Researcher: The target is a RelE/StbE family addiction module toxin from Actinomycetes.

Target sequence: MKIIFDTQFQADLRRLLRENPSIKHELEDLIDSIYEFEEVPESYNPHQLSHPRGMYSGYWELHLQEGKFDVILIYNYRYNIPVIRFVRIGSHNNLFHNGHR

Starting nanobody, with both chains numbered sequentially: EVQLVESGGGLVQPGGSLRLSCAASGFSFSSVPSIGWVRRAPGKGEELVARIVPILESTSYADSVKGRFTISADISKNTAYLQMNSLRVEDTAVYYCAKGISPSRDSVSGFDYWGQGTLVTVSS

Predicted complex (target, then binder):
């Protein structure tokens, strides 16, 4: 299993970490779990985005902070391909720019 | 092919400083789980000295070097660094740069590729 961190994800992460440093440790835990179990754990409530006109249709979303805060991570994953691509991280509002997921 | 090339070792007096570099190829720091510095002193086993997760800039240090050593990474140059300050005779070792298997593994067994090493000798 390989995790790819897109350039936009890296920029999003720098902004988020200035405002919410606790995300750093949670991302370490998430990444460790993905490498160990070769899947996103159900505790992050992963689900596929299916809005017909959404820019991330067919991508996946997981929730950080136990869903108590609007912190989501958008990723791309295809069955039987051992690559997960982290595309974006932040709030729904910031990531969808008035679009629906 | 994964390669890690260390440089910056040498002879230094106690209390001195050195900066080690590790240039990596065959993988990218933008996706690597972690990079570590492991040292092997004469007649001793291996000790993980420092670890960084480059994408998160999260770091971990052995108790023996906390406050004296600083690990850093430059993703754009695919290069990691170990700044070693206040060096002591017991820091004398071959220092290896290593690629980690996952972010949180803080043991030597958590590293699957190692460089050839660079010798650091701390002696008056």
């Amino acid at each position: 299993m390989k995790i790819i961190f897109d350039t936009q994800f890296q920029a999003d992460l720098r902004r988020l970490l200035r405002e919410n440093p606790s995300i750093k440790h949670e991302l370490e835990d998430l990444i460790d779990s993905i490498y160990e179990f070769e899947e996103v754990p159900e505790s992050y409530n992963p689900h596929q985005l299916s809005h017909p006109r959404g820019m991330y249709s067919g991508y996946w979303e997981l929730h950080l902070q136990e869903g108590k805060f609007d912190v989501i991570l958008i990723y791309n994953y295809r069955y039987n391909i051992p690559v997960i691509r982290f595309v974006r991280i932040g709030s729904h509002n910031n990531l969808f720019h008035n679009g629906h997921r | 092919e994964v390669q890690l090339v260390e440089s910056g070792g040498g002879l230094v007096q106690p209390g001195g400083s050195l900066r080690l570099s590790c240039a990596a190829s065959g993988f990218s720091f933008s996706s690597v789980p972690s990079i570590g510095w492991v040292r092997r002193a004469p007649g001793k086993g291996e000790e993980l000295v420092a670890r960084i997760v480059p994408i998160l800039e999260s770091t971990s240090y052995a108790d023996s070097v906390k406050g004296r050593f600083t690990i850093s990474a430059d993703i754009s140059k695919n290069t990691a660094y170990l700044q070693m300050n206040s060096l002591r005779v017991e820091d004398t070792a071959v220092y290896y740069c290593a690629k980690g298997i996952s972010p949180s593994r803080d043991s030597v067994s958590g590293f699957d590729y190692w460089g050839q090493g660079t010798l650091v000798t701390v002696s008056s």

Modeller: All structures and effects here come from comparing computational predictions of the interface, not from measurement.

Researcher: What do the binder swaps S31D in CDR1 and S58I in CDR2 do?

Modeller: Computed binding goes up sharply, making this the running best. Ser31 only grazes the target, whereas Asp31 rests against Phe5 on a target strand. Ile58 trades serine's hydrogen bond to target Glu28 for packing along Lys24, His25 and Glu28 on a helix. Either swap could account for the gain.

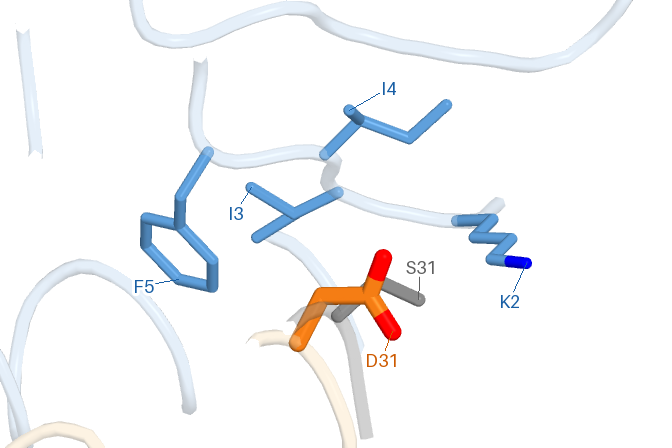
S31D beside target Ile3, Ile4 and Phe5, with the old side chain gray, the new one orange and the target's residues blue. Here and below, any dashes link polar atoms that lie close in one sampled model; only those that persist from model to model count as bonds in the text.

Researcher: From there, what about L56T in CDR2 with S102T in CDR3?

Modeller: Predicted binding is greatly reduced, so neither is kept. In the running best, Leu56 lies against target Leu27 and Glu28, and Ser102 against target Tyr35. The variant has no reliable placement, so I can only infer that threonine is too short to replace leucine, or too bulky at 102.

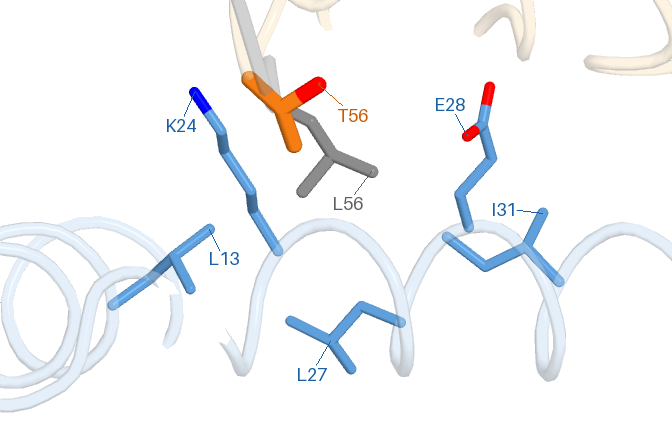
L56T overlaid on the earlier pose, near target Lys24, Leu27 and Glu28.

Researcher: How do D31T and P33V, both in CDR1, fare?

Modeller: They underperform badly in silico and are dropped. Asp31 and Pro33 sit against the target aromatics Phe5 and Tyr35, respectively, and their replacements cannot be located with confidence. Proline both restrains a loop and fits well against aromatic rings, which valine may fail to reproduce.

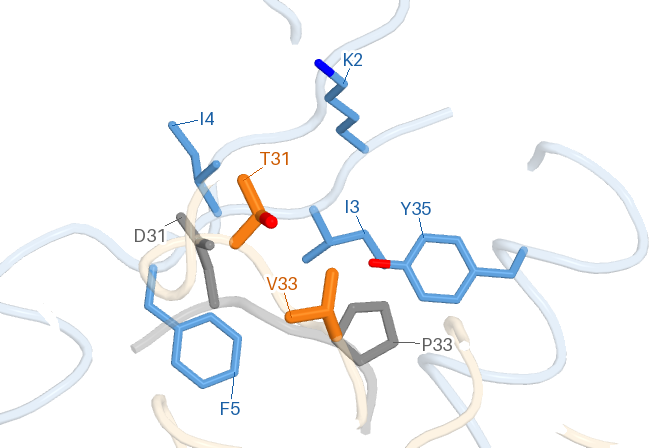
D31T and P33V with target Ile4, Phe5 and Tyr35.

Researcher: And P103K with S104R in CDR3?

Modeller: The pair is predicted to be strongly deleterious, and the running best stands. Pro103 nestles among target Glu28, Ile31, Asp32 and Tyr35, while Ser104 hydrogen-bonds to Glu28 and Asp32. Positive charges might seem suited to these acids, yet no dependable binding mode emerges. The long side chains may not fit so close to the helix.

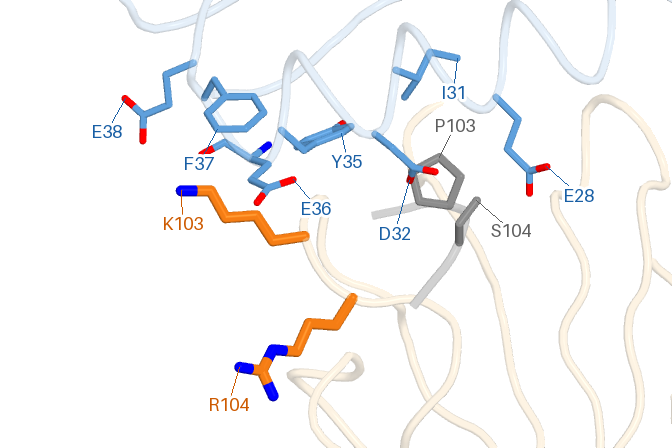
P103K and S104R superimposed on the earlier pose, near target Glu28, Asp32 and Tyr35.

Researcher: What happens with L56R and P103N?

Modeller: Computed binding goes down steeply, and both are discarded. The variant's position on the target is uncertain. Leu56 and Pro103 cover target Leu27 and Ile31, respectively, so polar replacements plausibly match this greasy part of the helix poorly.

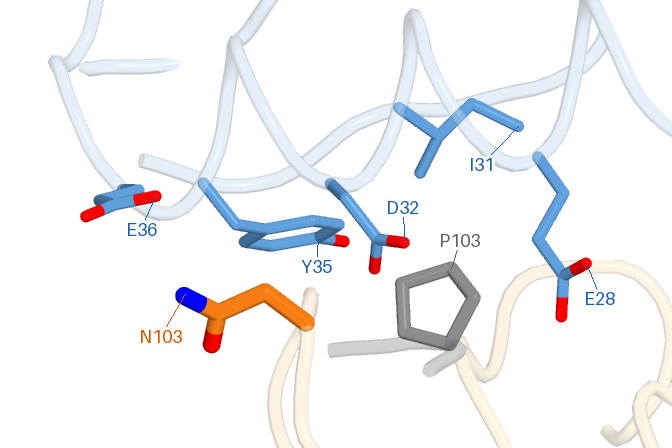
P103N placed on the earlier pose, beside target Glu28, Ile31 and Asp32.

Researcher: What comes of S30I in CDR1 together with S104Q?

Modeller: Predicted binding is greatly improved, and this becomes the running best. Ile30 leans on target Gln10, which serine hardly reaches. Gln104 keeps the backbone hydrogen bond to target Asp32, lies against Glu28 and Asp32, and extends to hydrogen-bond with Asp29. Elsewhere, binder Ser102 gains a hydrogen bond to Asp32, binder Ile55 moves from target Gln10 to Leu13, and binder Pro103 leaves target Tyr35. Longer reach may help, though this step cannot separate the swaps.

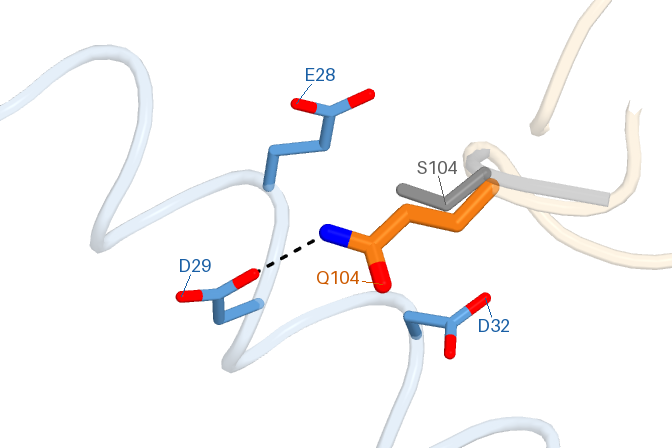
S104Q with target Glu28, Asp29 and Asp32.

Researcher: What about I58K, plus I101M in CDR3?

Modeller: That design underperforms the running best by a wide margin in silico and is set aside. Ile58 contacts target Lys24 and Glu28, whereas Lys58 touches Glu28 and forms a salt bridge with Asp32. Ile101 only brushes target Tyr35, but Met101 makes a backbone-to-backbone hydrogen bond with target Phe5. These attractive contacts belong to a different pose, so they do not simply add to the existing interface.

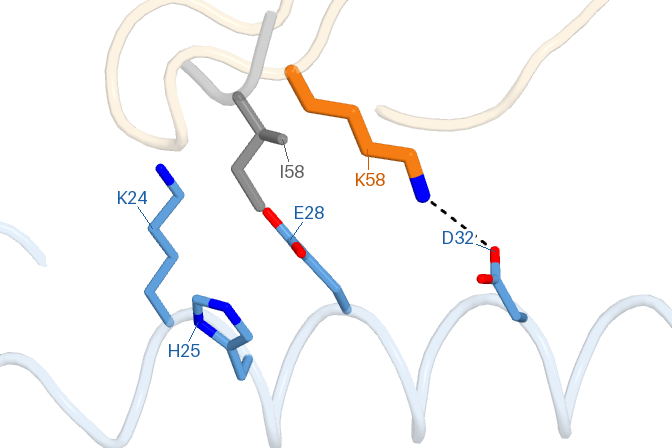
I58K with target Lys24, Glu28 and Asp32.

Researcher: Suppose the swaps are I58S and Q104R.

Modeller: Predicted binding is reduced, so neither carries forward. Ser58 still touches target Lys24 but loses Glu28. Arg104 merely rests against target Asp32, without glutamine's hydrogen bonds to Asp29 and Asp32. Opposite charge alone seems a poor substitute for well-placed hydrogen bonds.

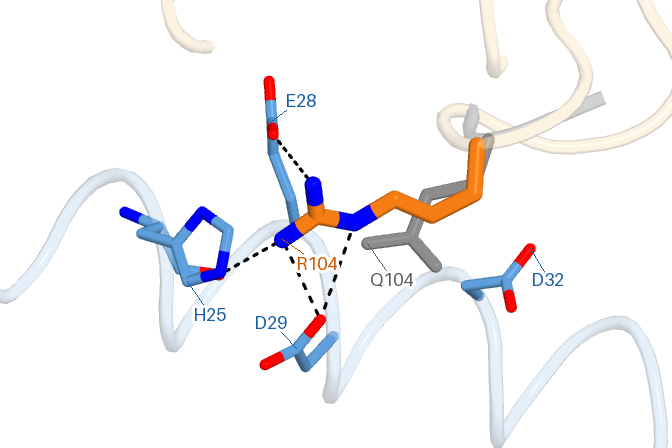
Q104R beside target Glu28, Asp29 and Asp32.

Researcher: How does D31Y with S102Q compare?

Modeller: Computed binding goes down a long way, and the running best stays. There, Asp31 touches target Ile4 and hydrogen-bonds to the backbone of Phe5, while Ser102 hydrogen-bonds to target Asp32. The variant settles into no trustworthy arrangement, perhaps because larger side chains crowd these close polar contacts.

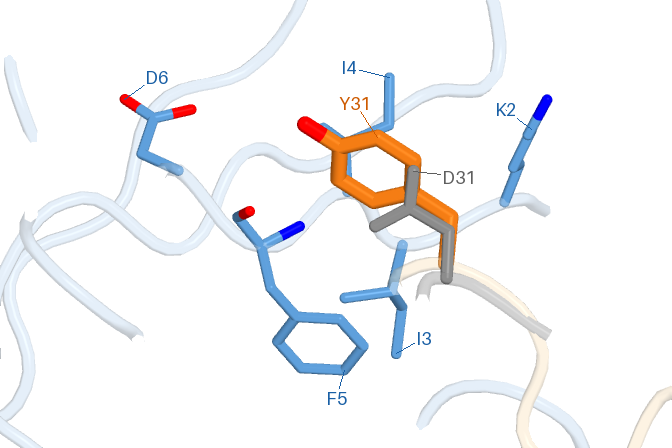
D31Y overlaid on the earlier pose, alongside target Ile3, Ile4 and Phe5.

Researcher: And I30S combined with Q104K?

Modeller: Predicted binding is essentially unchanged, so Ile30 and Gln104 remain. Ser30 largely lets go of target Gln10. Lys104 preserves glutamine's packing and backbone hydrogen bond, and forms a salt bridge with target Asp29. Binder Asp31 exchanges its hydrogen bond to target Phe5 for packing, and binder Ile55 returns from target Leu13 to Gln10. Both swaps may be harmless, or their effects may cancel.

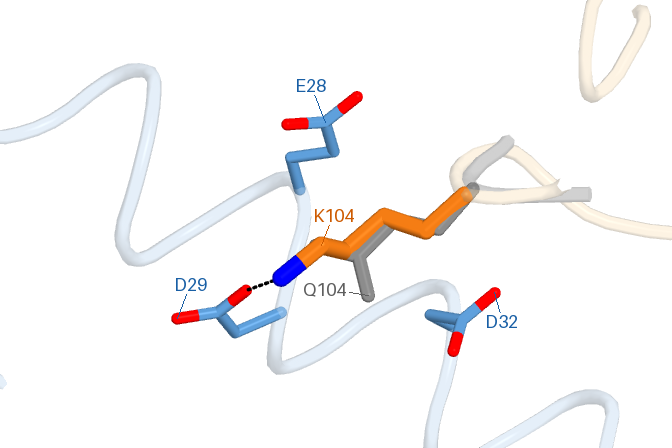
Q104K with target Glu28, Asp29 and Asp32.

Researcher: What is the effect of D31N and P103T?

Modeller: This design outperforms the running best in silico and replaces it. Asn31 retains the contacts with target Ile4 and Phe5, and its backbone now hydrogen-bonds to target Tyr35. Thr103 keeps proline's packing against target Glu28, Ile31 and Asp32, adding hydrogen bonds to Asp32 and the backbone of Glu28. Binder Gln104 also trades packing against Asp32 for a hydrogen bond. Threonine offers a hydroxyl and a backbone NH that proline lacks, which may explain part of the gain.

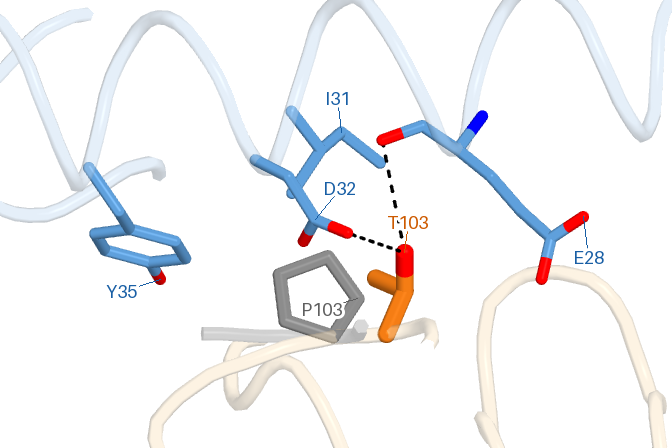
P103T among target Glu28, Ile31, Asp32 and Tyr35.

Researcher: On that background, what do I101D and Q104Y do?

Modeller: Together they are predicted to be highly deleterious and are not adopted. Ile101 only skims target Tyr35, while Gln104 hydrogen-bonds to target Asp29 and Asp32. The new contacts are too uncertain to read. Tyrosine may be too large, or the added negative charge may be unwelcome near the acidic helix.

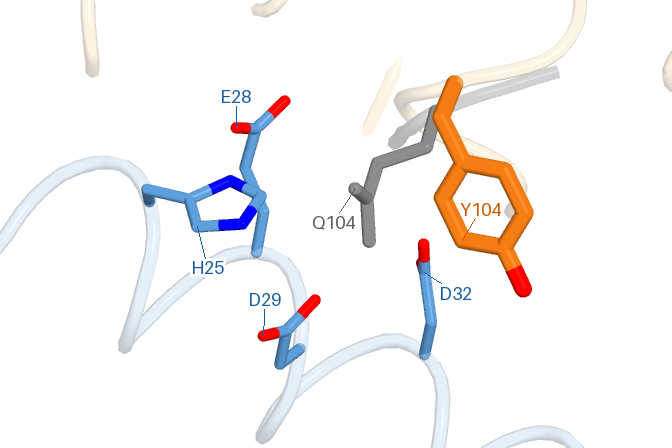
Q104Y superimposed on the earlier pose, near target His25, Glu28, Asp29 and Asp32.

Researcher: What about I58S, this time with G110A in CDR3?

Modeller: The step is predicted to be roughly neutral, and the running best is retained. Ser58 scarcely reaches target Lys24 and Glu28, and neither residue at binder position 110 makes lasting contact. Binder Leu56 and Thr103 lose some contacts, while binder Pro33 picks up target Ile31. Isoleucine therefore looks dispensable at 58 here, hinting that arginine was the larger problem in the I58S and Q104R pair.

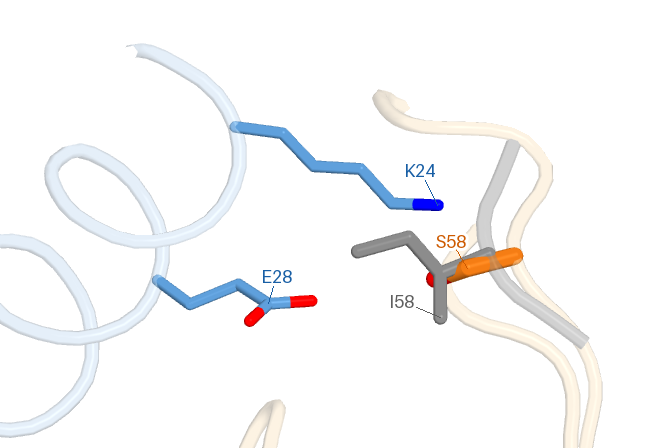
I58S beside target Lys24 and Glu28.

Researcher: How do I101L and Q104H turn out?

Modeller: Computed binding goes down, and both are left behind. Leu101 loses isoleucine's faint contact with target Tyr35. His104, like glutamine, lies against target Glu28 and hydrogen-bonds to Asp29 and Asp32, so the contacts do not clearly explain the decline.

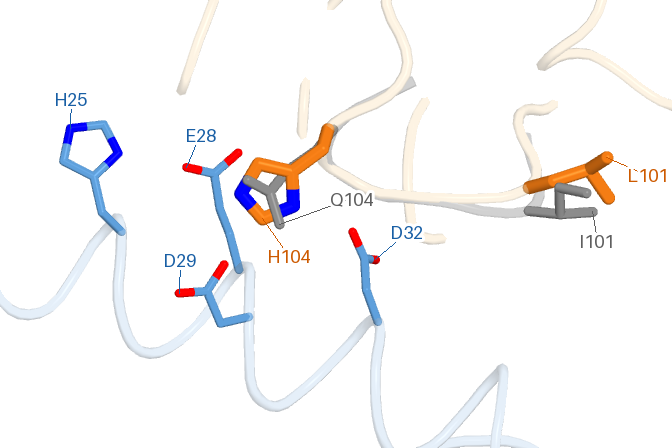
Q104H and I101L with target Glu28, Asp29 and Asp32.

Researcher: And I101T with T103A?

Modeller: Predicted binding is reduced, leaving the running best in place. Thr101 stays as marginal to target Tyr35 as isoleucine. Ala103 still touches target Glu28 and keeps its backbone hydrogen bond to Asp32, but loses the side-chain hydrogen bonds and the packing against Ile31 and Asp32. That suggests threonine's side chain matters, although position 101 may contribute.

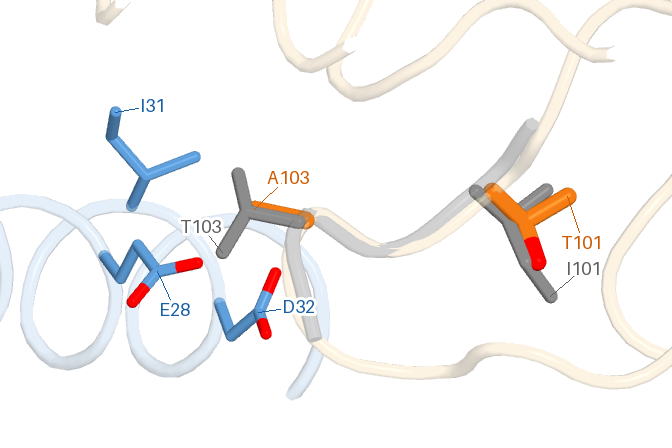
T103A and I101T with target Glu28, Ile31 and Asp32.

Researcher: What follows from I30E and T103K?

Modeller: The variant underperforms heavily in silico and is not kept. Glu30 loses isoleucine's contact with target Gln10. Lys103 holds on to target Asp32 but leaves Glu28 and Ile31, forming a salt bridge with Glu36. The binder shifts, bringing its Arg51 into a salt bridge with target Glu28 but also near the like-charged Lys24. Binder Asn31 and Pro33 come away from target Ile4, Phe5 and Tyr35, losses that the salt bridges apparently cannot offset.

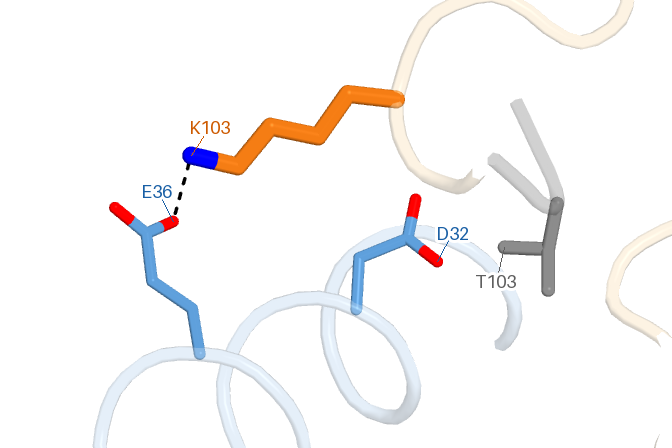
T103K near target Asp32 and Glu36, with the old binder overlaid on the new pose.

Researcher: Which design is best overall?

Modeller: The one carrying S30I, S31N, S58I, P103T and S104Q relative to the start. Its predicted binding is greatly improved, and its interface is modelled with confidence.

Final sequence: EVQLVESGGGLVQPGGSLRLSCAASGFSFINVPSIGWVRRAPGKGEELVARIVPILEITSYADSVKGRFTISADISKNTAYLQMNSLRVEDTAVYYCAKGISTQRDSVSGFDYWGQGTLVTVSS

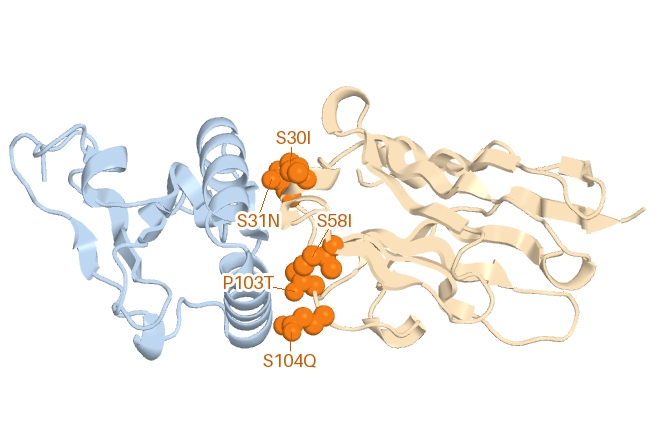
The whole final complex, with the target pale blue, the binder pale orange and side chains that differ from the start as orange spheres.

Researcher: So what does this target want from a binder?

Modeller: The predictions favor close hydrogen bonding between CDR3 and the target's acidic Glu28, Asp29 and Asp32. That means a small serine at 102, threonine at 103 to both pack and bond, and a flexible hydrogen-bond donor at 104, such as glutamine or possibly lysine.

Around this, they favor nonpolar packing: binder Pro33 on target Tyr35, Ile55 on target Phe5 and Leu13, and Leu56 on target Leu27. A compact polar residue such as asparagine at binder position 31 suits the target strand's backbone. The binder's isoleucines at 30 and 58 add packing but appear more replaceable.

Because the swaps come in pairs, individual blame is an inference. Still, the predictions disfavor aromatic rings at 31 or 104, larger residues at 102, polar replacements for Leu56, and lysine at 58 or 103 or arginine at 104, despite the nearby acids.